The target is the PNPLA domain of Patatin-like protein 1 from Arabidopsis thaliana.

Target sequence: LSLDGGGVRGIIAGVILAFLEKQLQELDGEEARLADYFDVIAGTSTGGLVTAMLTVPDETGRPHFAAKDIVPFYLEHCPKIFPQPTGVLALLPKLPKLLSGPKYSGKYLRNLLSKLLGETRLHQTLTNIVIPTFDIKKLQPTIFSSYQLLVDPSLDVKVSDICIGTSAAPTFFPPHYFSNEDSQGNKTEFNLVDGAVTANNPTLVAM

Starting minibinder sequence: SQAERQLRAQARMTWSQAQGLGEPARDMGDPARHRAYQRADRNLRIALRSGDLDFLARVNDASFQLLSDDLPDFVAYFRQ

A model of the two together, with the target as the first chain:
Amino acid sequence: LSLDGGGVRGIIAGVILAFLEKQLQELDGEEARLADYFDVIAGTSTGGLVTAMLTVPDETGRPHFAAKDIVPFYLEHCPKIFPQPTGVLALLPKLPKLLSGPKYSGKYLRNLLSKLLGETRLHQTLTNIVIPTFDIKKLQPTIFSSYQLLVDPSLDVKVSDICIGTSAAPTFFPPHYFSNEDSQGNKTEFNLVDGAVTANNPTLVAM
Amino acid sequence: SQAERQLRAQARMTWSQAQGLGEPARDMGDPARHRAYQRADRNLRIALRSGDLDFLARVNDASFQLLSDDLPDFVAYFRQ
Repeated sequence: LSLDGGGVRGIIAGVILAFLEKQLQELDGEEARLADYFDVIAGTSTGGLVTAMLTVPDETGRPHFAAKDIVPFYLEHCPKIFPQPTGVLALLPKLPKLLSGPKYSGKYLRNLLSKLLGETRLHQTLTNIVIPTFDIKKLQPTIFSSYQLLVDPSLDVKVSDICIGTSAAPTFFPPHYFSNEDSQGNKTEFNLVDGAVTANNPTLVAM
Repeated sequence: SQAERQLRAQARMTWSQAQGLGEPARDMGDPARHRAYQRADRNLRIALRSGDLDFLARVNDASFQLLSDDLPDFVAYFRQ
């Protein structure tokens, strides 16, 4: 198994979480899922996508993915998310990231996450989630939190947009721009980059 | 700086993942691997508290390489 460096952290997380969910299933039955055992799950960047995968519902209101699905997902998609330069271009000295723009276009990642997560909005996740991002226009953190929806309904955006935004690591991917319109027609704009620039590494939260 | 914040975020993630791989390593029956992850956990905690960014970068690189090098073994073991 050869890993290109991109997505390795997601695979590590997937191993850890699949092990934990398997232990829970040995105790409580094969239908047990991590979302059943936590009041809140949090993550940024790769952890944000994993958080979403653990908490997005299927049509029956159960977790759409098992924790064991995470590793195969990353193994299949990481080479396409992080394509490597080939041929003579791989031999060129690397230019400064600020002068040459982001290393990856992000197009495959955006399309993949939109397809994977569909139209699920933040309020619909099976467990409360917390996914930090940073808004580069407002120059402040934007924390997508199920709890924050009580105070700020404009944060009820698609989980796919949250995951694209929290995964938009500066120098690797472009910032993620989108807008959200509430039921009264008020438009909120988001200009998101990876939340790792703003928050301590919020792994899966304590039970 | 943004570079400093990015390094600290990466190191905290490496720290969390070193902690999380401990029990899987024990399940595989590899006590040397488990102890290596415990050392990485301790070294990352010390480096994060130190304020020394060069030290933190070196510890993070070594710890992440350790976890990354072991990953094919974990994938193979848990796919069974």

All structures here are computed, and every effect on binding is predicted from them rather than measured.

The first mutant changes the binder from P to Y at position 24 and P to V at position 72, and is predicted to be very harmful. On helix 1, Y24 keeps proline's contact with target F19 and adds V15. On helix 3, position 72 leaves target L1 for L92. The binder shifts and its F78 loses target F19, so the larger ring may gain local contact at the expense of the overall fit. The starting design remains the running best.

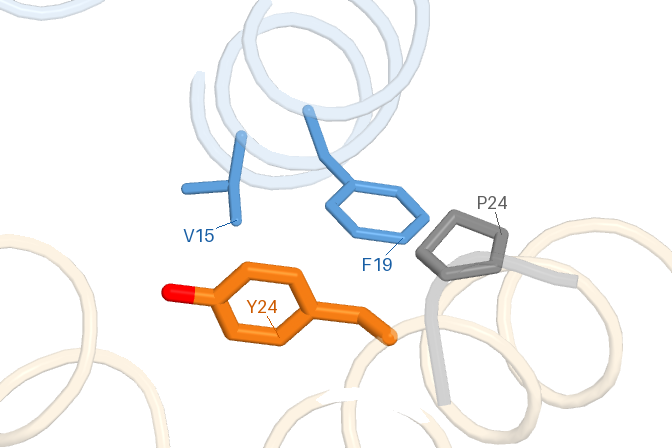
P to Y at position 24 beside target V15 and F19, with the old side chain gray, the new one orange and target residues blue. These views use one predicted model apiece and draw its polar contacts as dashes; only those that persist from model to model count as bonds in the text.

Pairing S to L at position 68 with V to I at position 75 gives a large predicted loss. In the running best, these helix 3 residues graze target V8 and rest against target V71, respectively. The mutant cannot be placed reliably, so contacts offer no explanation.

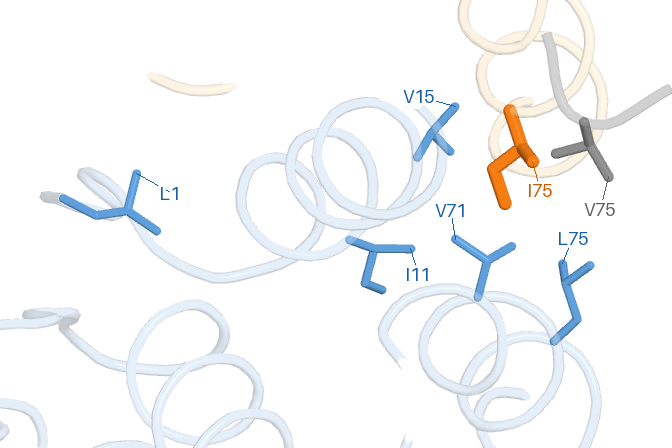
V to I at position 75, with target L1, I11, V15, V71 and L75.

With M to D at position 13 and P to W at position 72, the binder comes out far behind in the prediction. D13 lies against target R9, as methionine does, and adds a salt bridge, while position 72 moves from target L1 to L75. The pose changes and binder F64 loses target V8. The new charge pair apparently cannot offset the other changes.

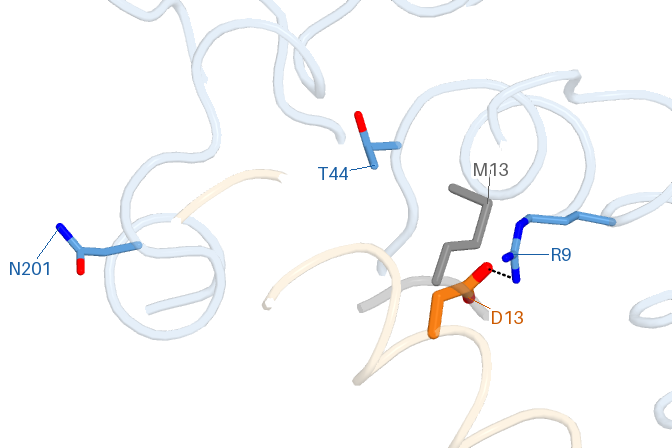
M to D at position 13, with target R9, T44 and N201.

The combination of S to W at position 68 and L to V at position 71 is predicted to be deleterious. Where serine only brushes target V8, tryptophan spreads across a patch including V8, I11, I12 and L92. The shorter side chain at 71 trades target L3, I11 and I12 for V15, and in the shifted pose binder M13 and Q17 lose contacts with target R9. These losses may outweigh the tryptophan's packing.

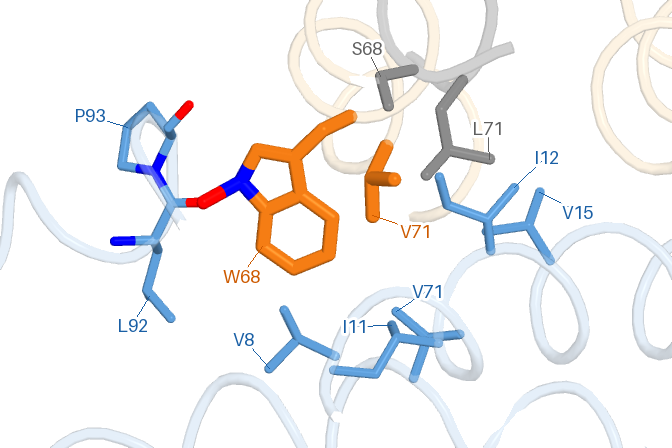
S to W at position 68 and L to V at position 71, with target residues including V8, I11, I12, V15 and L92.

Changing M to Q at position 13 and G to V at position 20 is predicted to be strongly harmful. Beforehand, M13 leans on target R9 and G20 lies just within reach of target I16. No dependable pose emerges afterward, so lost nonpolar packing and crowding by valine are only possible causes.

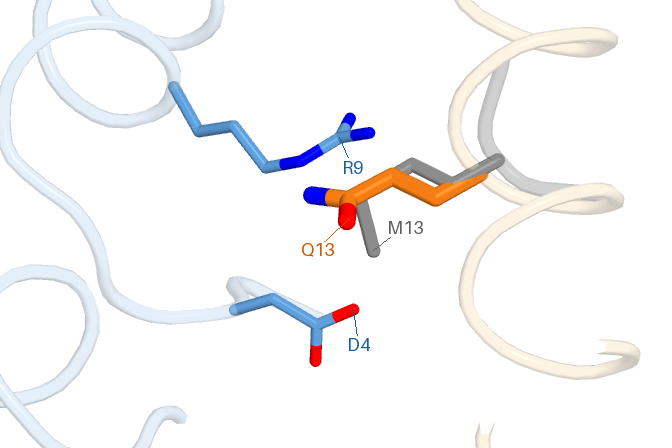
M to Q at position 13 near target D4 and R9, with the old binder laid onto the new pose.

A mutant with F to Y at position 64 and F to W at position 78 shows a large predicted loss. The original phenylalanines cover target V8 and R9, and target V15 and F19, respectively. Larger, more polar rings may fit poorly at either site, but the model is too uncertain to say.

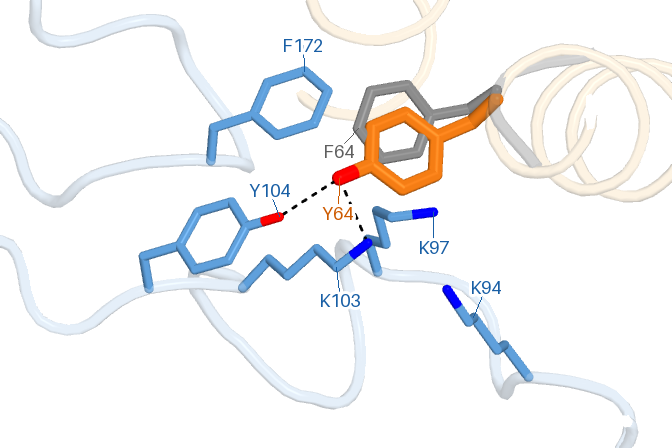
F to Y at position 64 near target K94, K97, K103, Y104 and F172, with the old binder overlaid on the new pose.

Next, T to Q at position 14 and L to W at position 67 are together predicted to be highly deleterious. In the running best, T14 hydrogen-bonds to target R9 and L67 lightly touches target I12. Both replacements need more room, though without a trustworthy pose neither can be blamed.

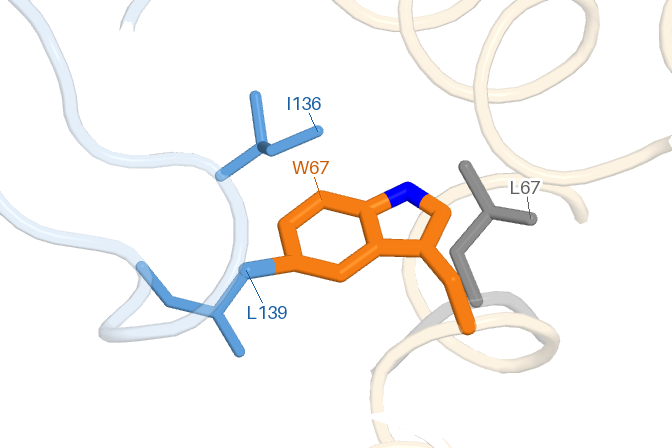
L to W at position 67 near target I136 and L139, with the old binder overlaid on the new pose.

The mutant carrying G to A at position 20 and P to A at position 24 comes out slightly behind in the prediction. A20 makes firmer contact with target I16, and A24 retains target F19. The binder shifts, giving its D27 a salt bridge to target K22 but also a like-charged neighbor in target E26. Binder Q17 loses its bond to the target R9 backbone and L21 leaves target I12, perhaps tipping the balance.

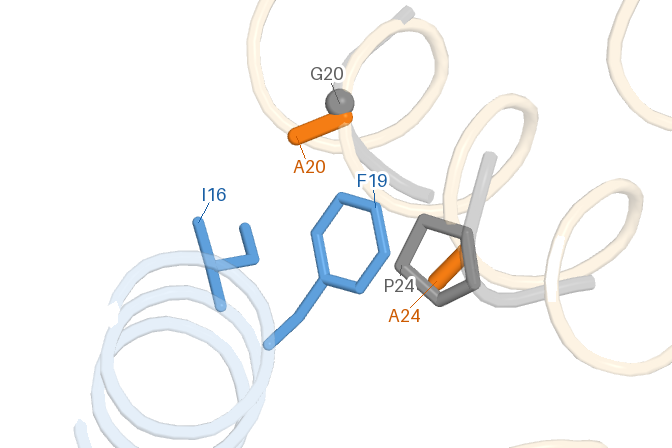
G to A at position 20 and P to A at position 24 near target I16 and F19, with the old binder overlaid on the new pose.

Combining T to Q at position 14 with L to F at position 71 is predicted to be very harmful. The edits replace a hydrogen-bond partner of target R9 and a leucine seated on target L3, I11 and I12, and leave the binder's placement uncertain. Both mutants containing Q14 fare badly, which casts suspicion on it without isolating it.

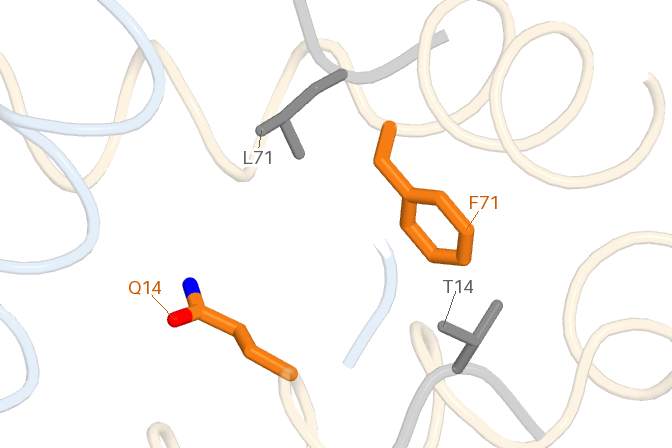
L to F at position 71 and T to Q at position 14, with the old binder overlaid on the new pose and no target residue close enough to draw.

Changing Q to D at position 10 and V to L at position 75 brings a slight predicted gain. Q10 hydrogen-bonds to target R9 through its backbone, whereas D10 offers a carboxylate and forms a salt bridge. At 75, valine's packing against target V71 gives way to glancing contacts with target I11, V15, V71 and L75. The charge pair is a plausible source of the gain, and both edits enter the running best.

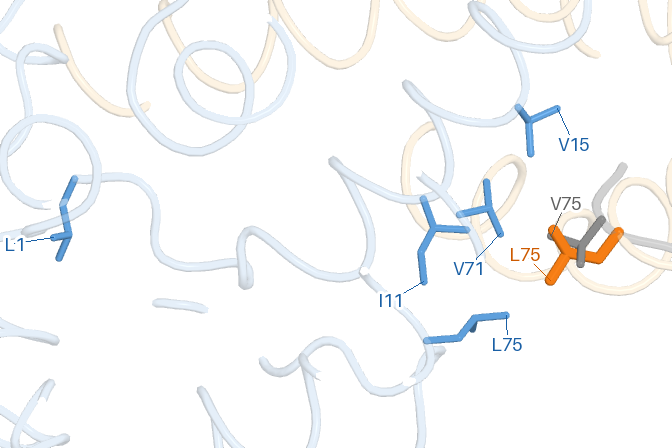
V to L at binder position 75, with target L1, I11, V15, V71 and L75.

On that background, P to I at position 24 with R to Q at position 79 is predicted to be slightly beneficial. Isoleucine extends proline's contact with target F19 to V15 and I16, while neither residue at 79 steadily touches the target. Fuller coverage of this nonpolar patch probably compensates for binder E23 leaving target F19 and binder F74 leaving target V15. Both edits are carried forward.

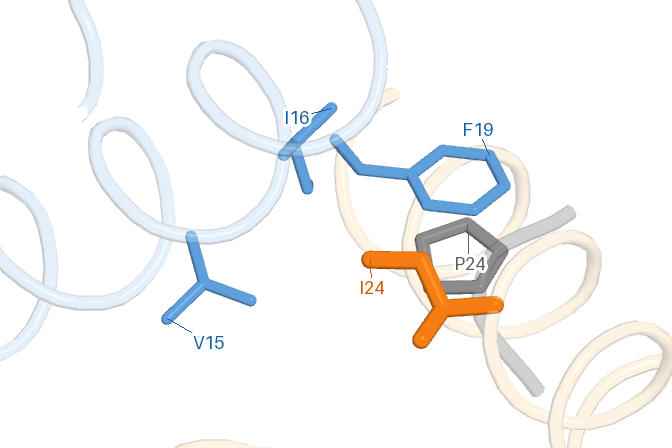
P to I at position 24, with target V15, I16 and F19.

The mutant with Q to I at position 2 and L to Y at position 21 comes out behind in the prediction. Position 2 exchanges a hydrogen bond to the target V197 backbone for packing against target A199 and P202. Y21 meets the same target I12 and I16 as leucine. The cost could lie in the lost bond or in placing a bulky, hydroxyl-bearing ring on an aliphatic surface.

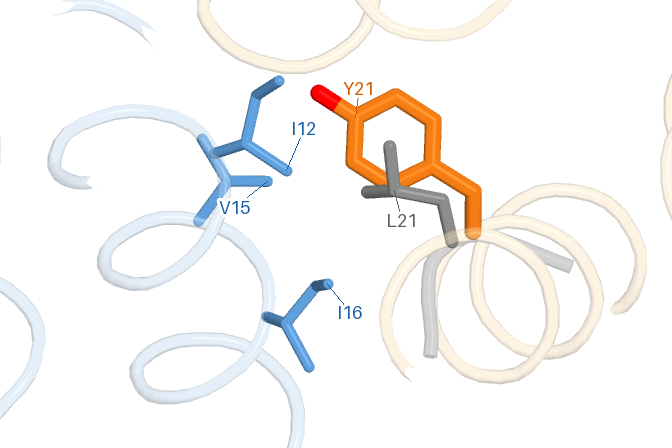
L to Y at position 21, with target I12, V15 and I16.

Together, S to M at position 16 and Q to F at position 17 are predicted to be slightly harmful. M16 reaches target T203, where serine has no steady partner. F17 covers target R9, I12, A13 and I16 but cannot make glutamine's hydrogen bonds to R9, and binder D10 and T14 also lose their links to that arginine. Added packing seems not quite to replace the polar network.

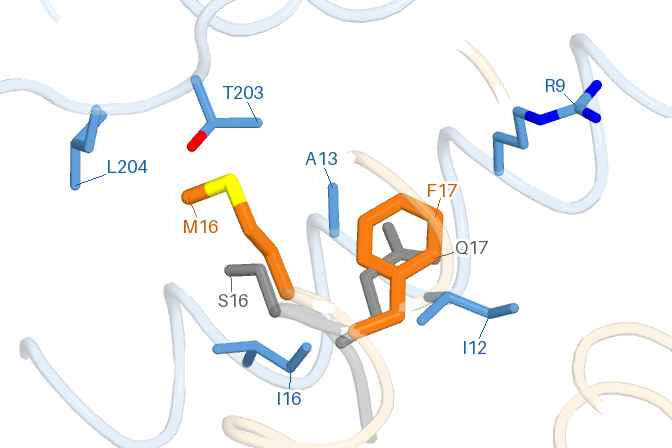
Q to F at position 17 and S to M at position 16, with target R9, I12, A13, I16, T203 and L204.

Changing Q to M at position 6 and D to H at position 27 is predicted to be neutral. Methionine turns a faint contact with target A196 into packing against A196 and A199, and histidine rests on target F19 as aspartate does. The extra contact appears to matter little, and the running best is unchanged.

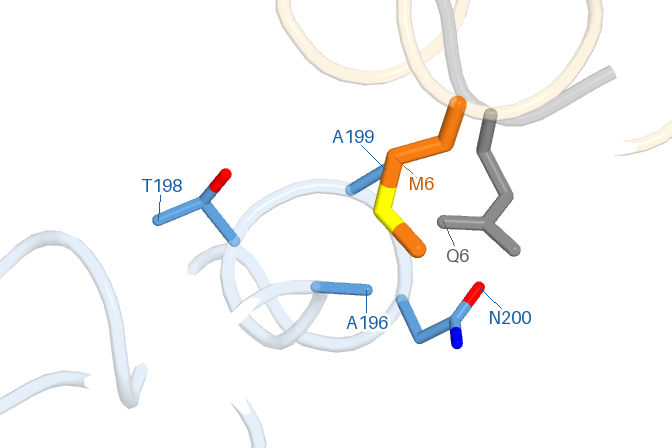
Q to M at position 6, with target A196, T198, A199 and N200.

With S to L at position 68 and L to I at position 75, the binder comes out slightly ahead in the prediction. Light touches become firmer nonpolar contacts, L68 with target V8 and I75 with target V71 and L75, although binder F64 loses V8. Both edits are kept. The same two residues give a large predicted loss in the starting design, so their value seems to depend on the edits adopted since.

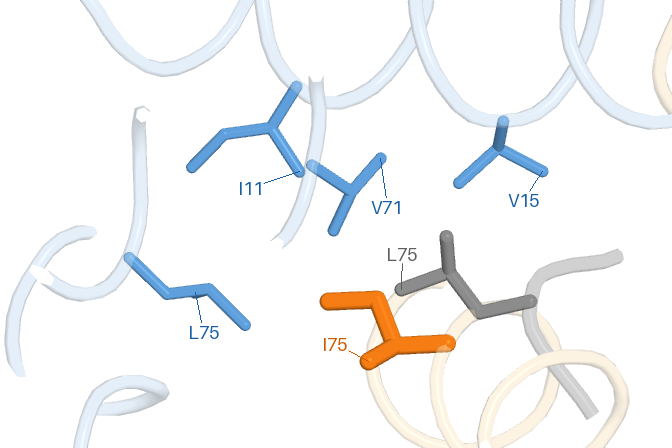
L to I at binder position 75, with target I11, V15, V71 and L75.

The pair E to W at position 23 and Q to L at position 79 is predicted to be deleterious. Tryptophan, like glutamate, only skims target F19, while position 79 goes from grazing target L75 to resting on target P72. Elsewhere, binder F78 loses target V15 and F19, and binder D10 approaches the like charge of target D4. Either change could contribute.

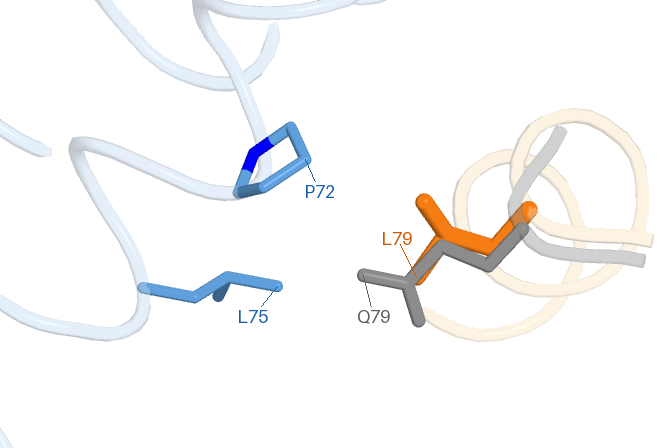
Q to L at position 79, with target P72 and L75.

A mutant with A to S at position 62 and F to V at position 78 is predicted to be helpful. Position 62 has no steady target contact before or after. Valine keeps the ring's contacts with target V15 and F19 and adds A18, suggesting that a compact side chain fits this helical surface better, though binder I75 loses target L75. Both edits join the running best.

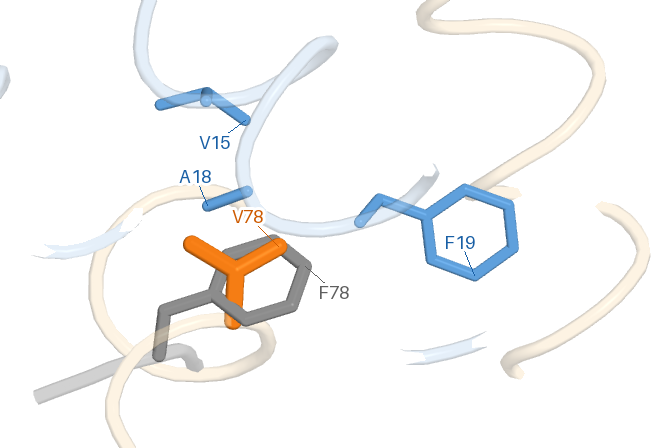
F to V at position 78, with target V15, A18 and F19.

Changing E to W at position 23 and L to M at position 71 is predicted to be harmless, with no gain. Position 23 again only brushes target F19, and M71 keeps target I12 but gives up I11. New hydrogen bonds from binder Q2 and Q79 to the target backbone may balance the lost packing. Neither edit is kept.

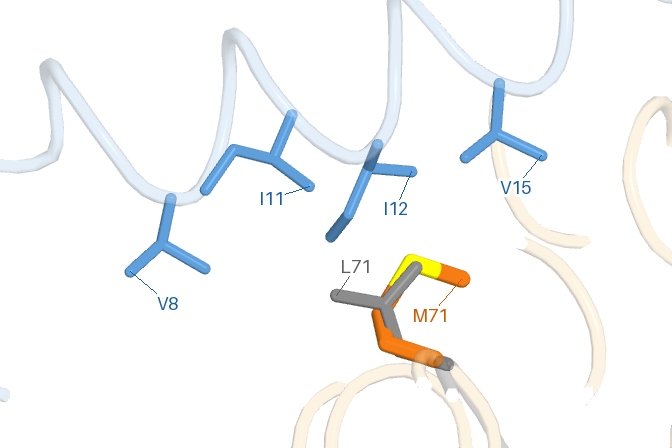
L to M at position 71, with target V8, I11, I12 and V15.

The best design overall carries D10, I24, S62, L68, I75, V78 and Q79, and comes out far ahead of the start in the prediction, with a confidently modelled interface.

Final sequence: SQAERQLRADARMTWSQAQGLGEIARDMGDPARHRAYQRADRNLRIALRSGDLDFLARVNDSSFQLLLDDLPDFIAYVQQ

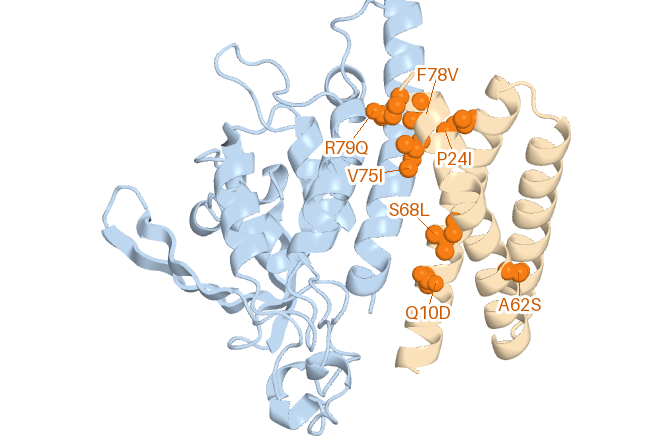
The final complex, with the target pale blue, the binder pale orange and the side chains that differ from the start as orange spheres.

The predictions favor a binder that surrounds target R9 and covers the neighboring nonpolar helical surface. Around the arginine, they favor an aspartate at binder position 10, hydrogen bonds from T14 and Q17, and packing from M13 and F64. Over the nonpolar surface, they favor aliphatic side chains of moderate size. On binder helix 1, L21 and I24 cover target I12, V15, I16 and F19. On helix 3, L67, L71 and I75 cover target I11, I12 and V71, with methionine apparently tolerated at 71, and the compact V78 meets target V15, A18 and F19.

Because the edits come in pairs, warnings about single positions remain inferences. The predictions generally disfavor replacing binder M13, T14 or Q17, and placing new or larger aromatic rings at positions 21, 24, 64, 67, 68, 71, 72 or 78. Extra contacts bring no predicted gain in the mutants whose pose shifts, whereas the favored edits refine the fit while leaving the binder in place.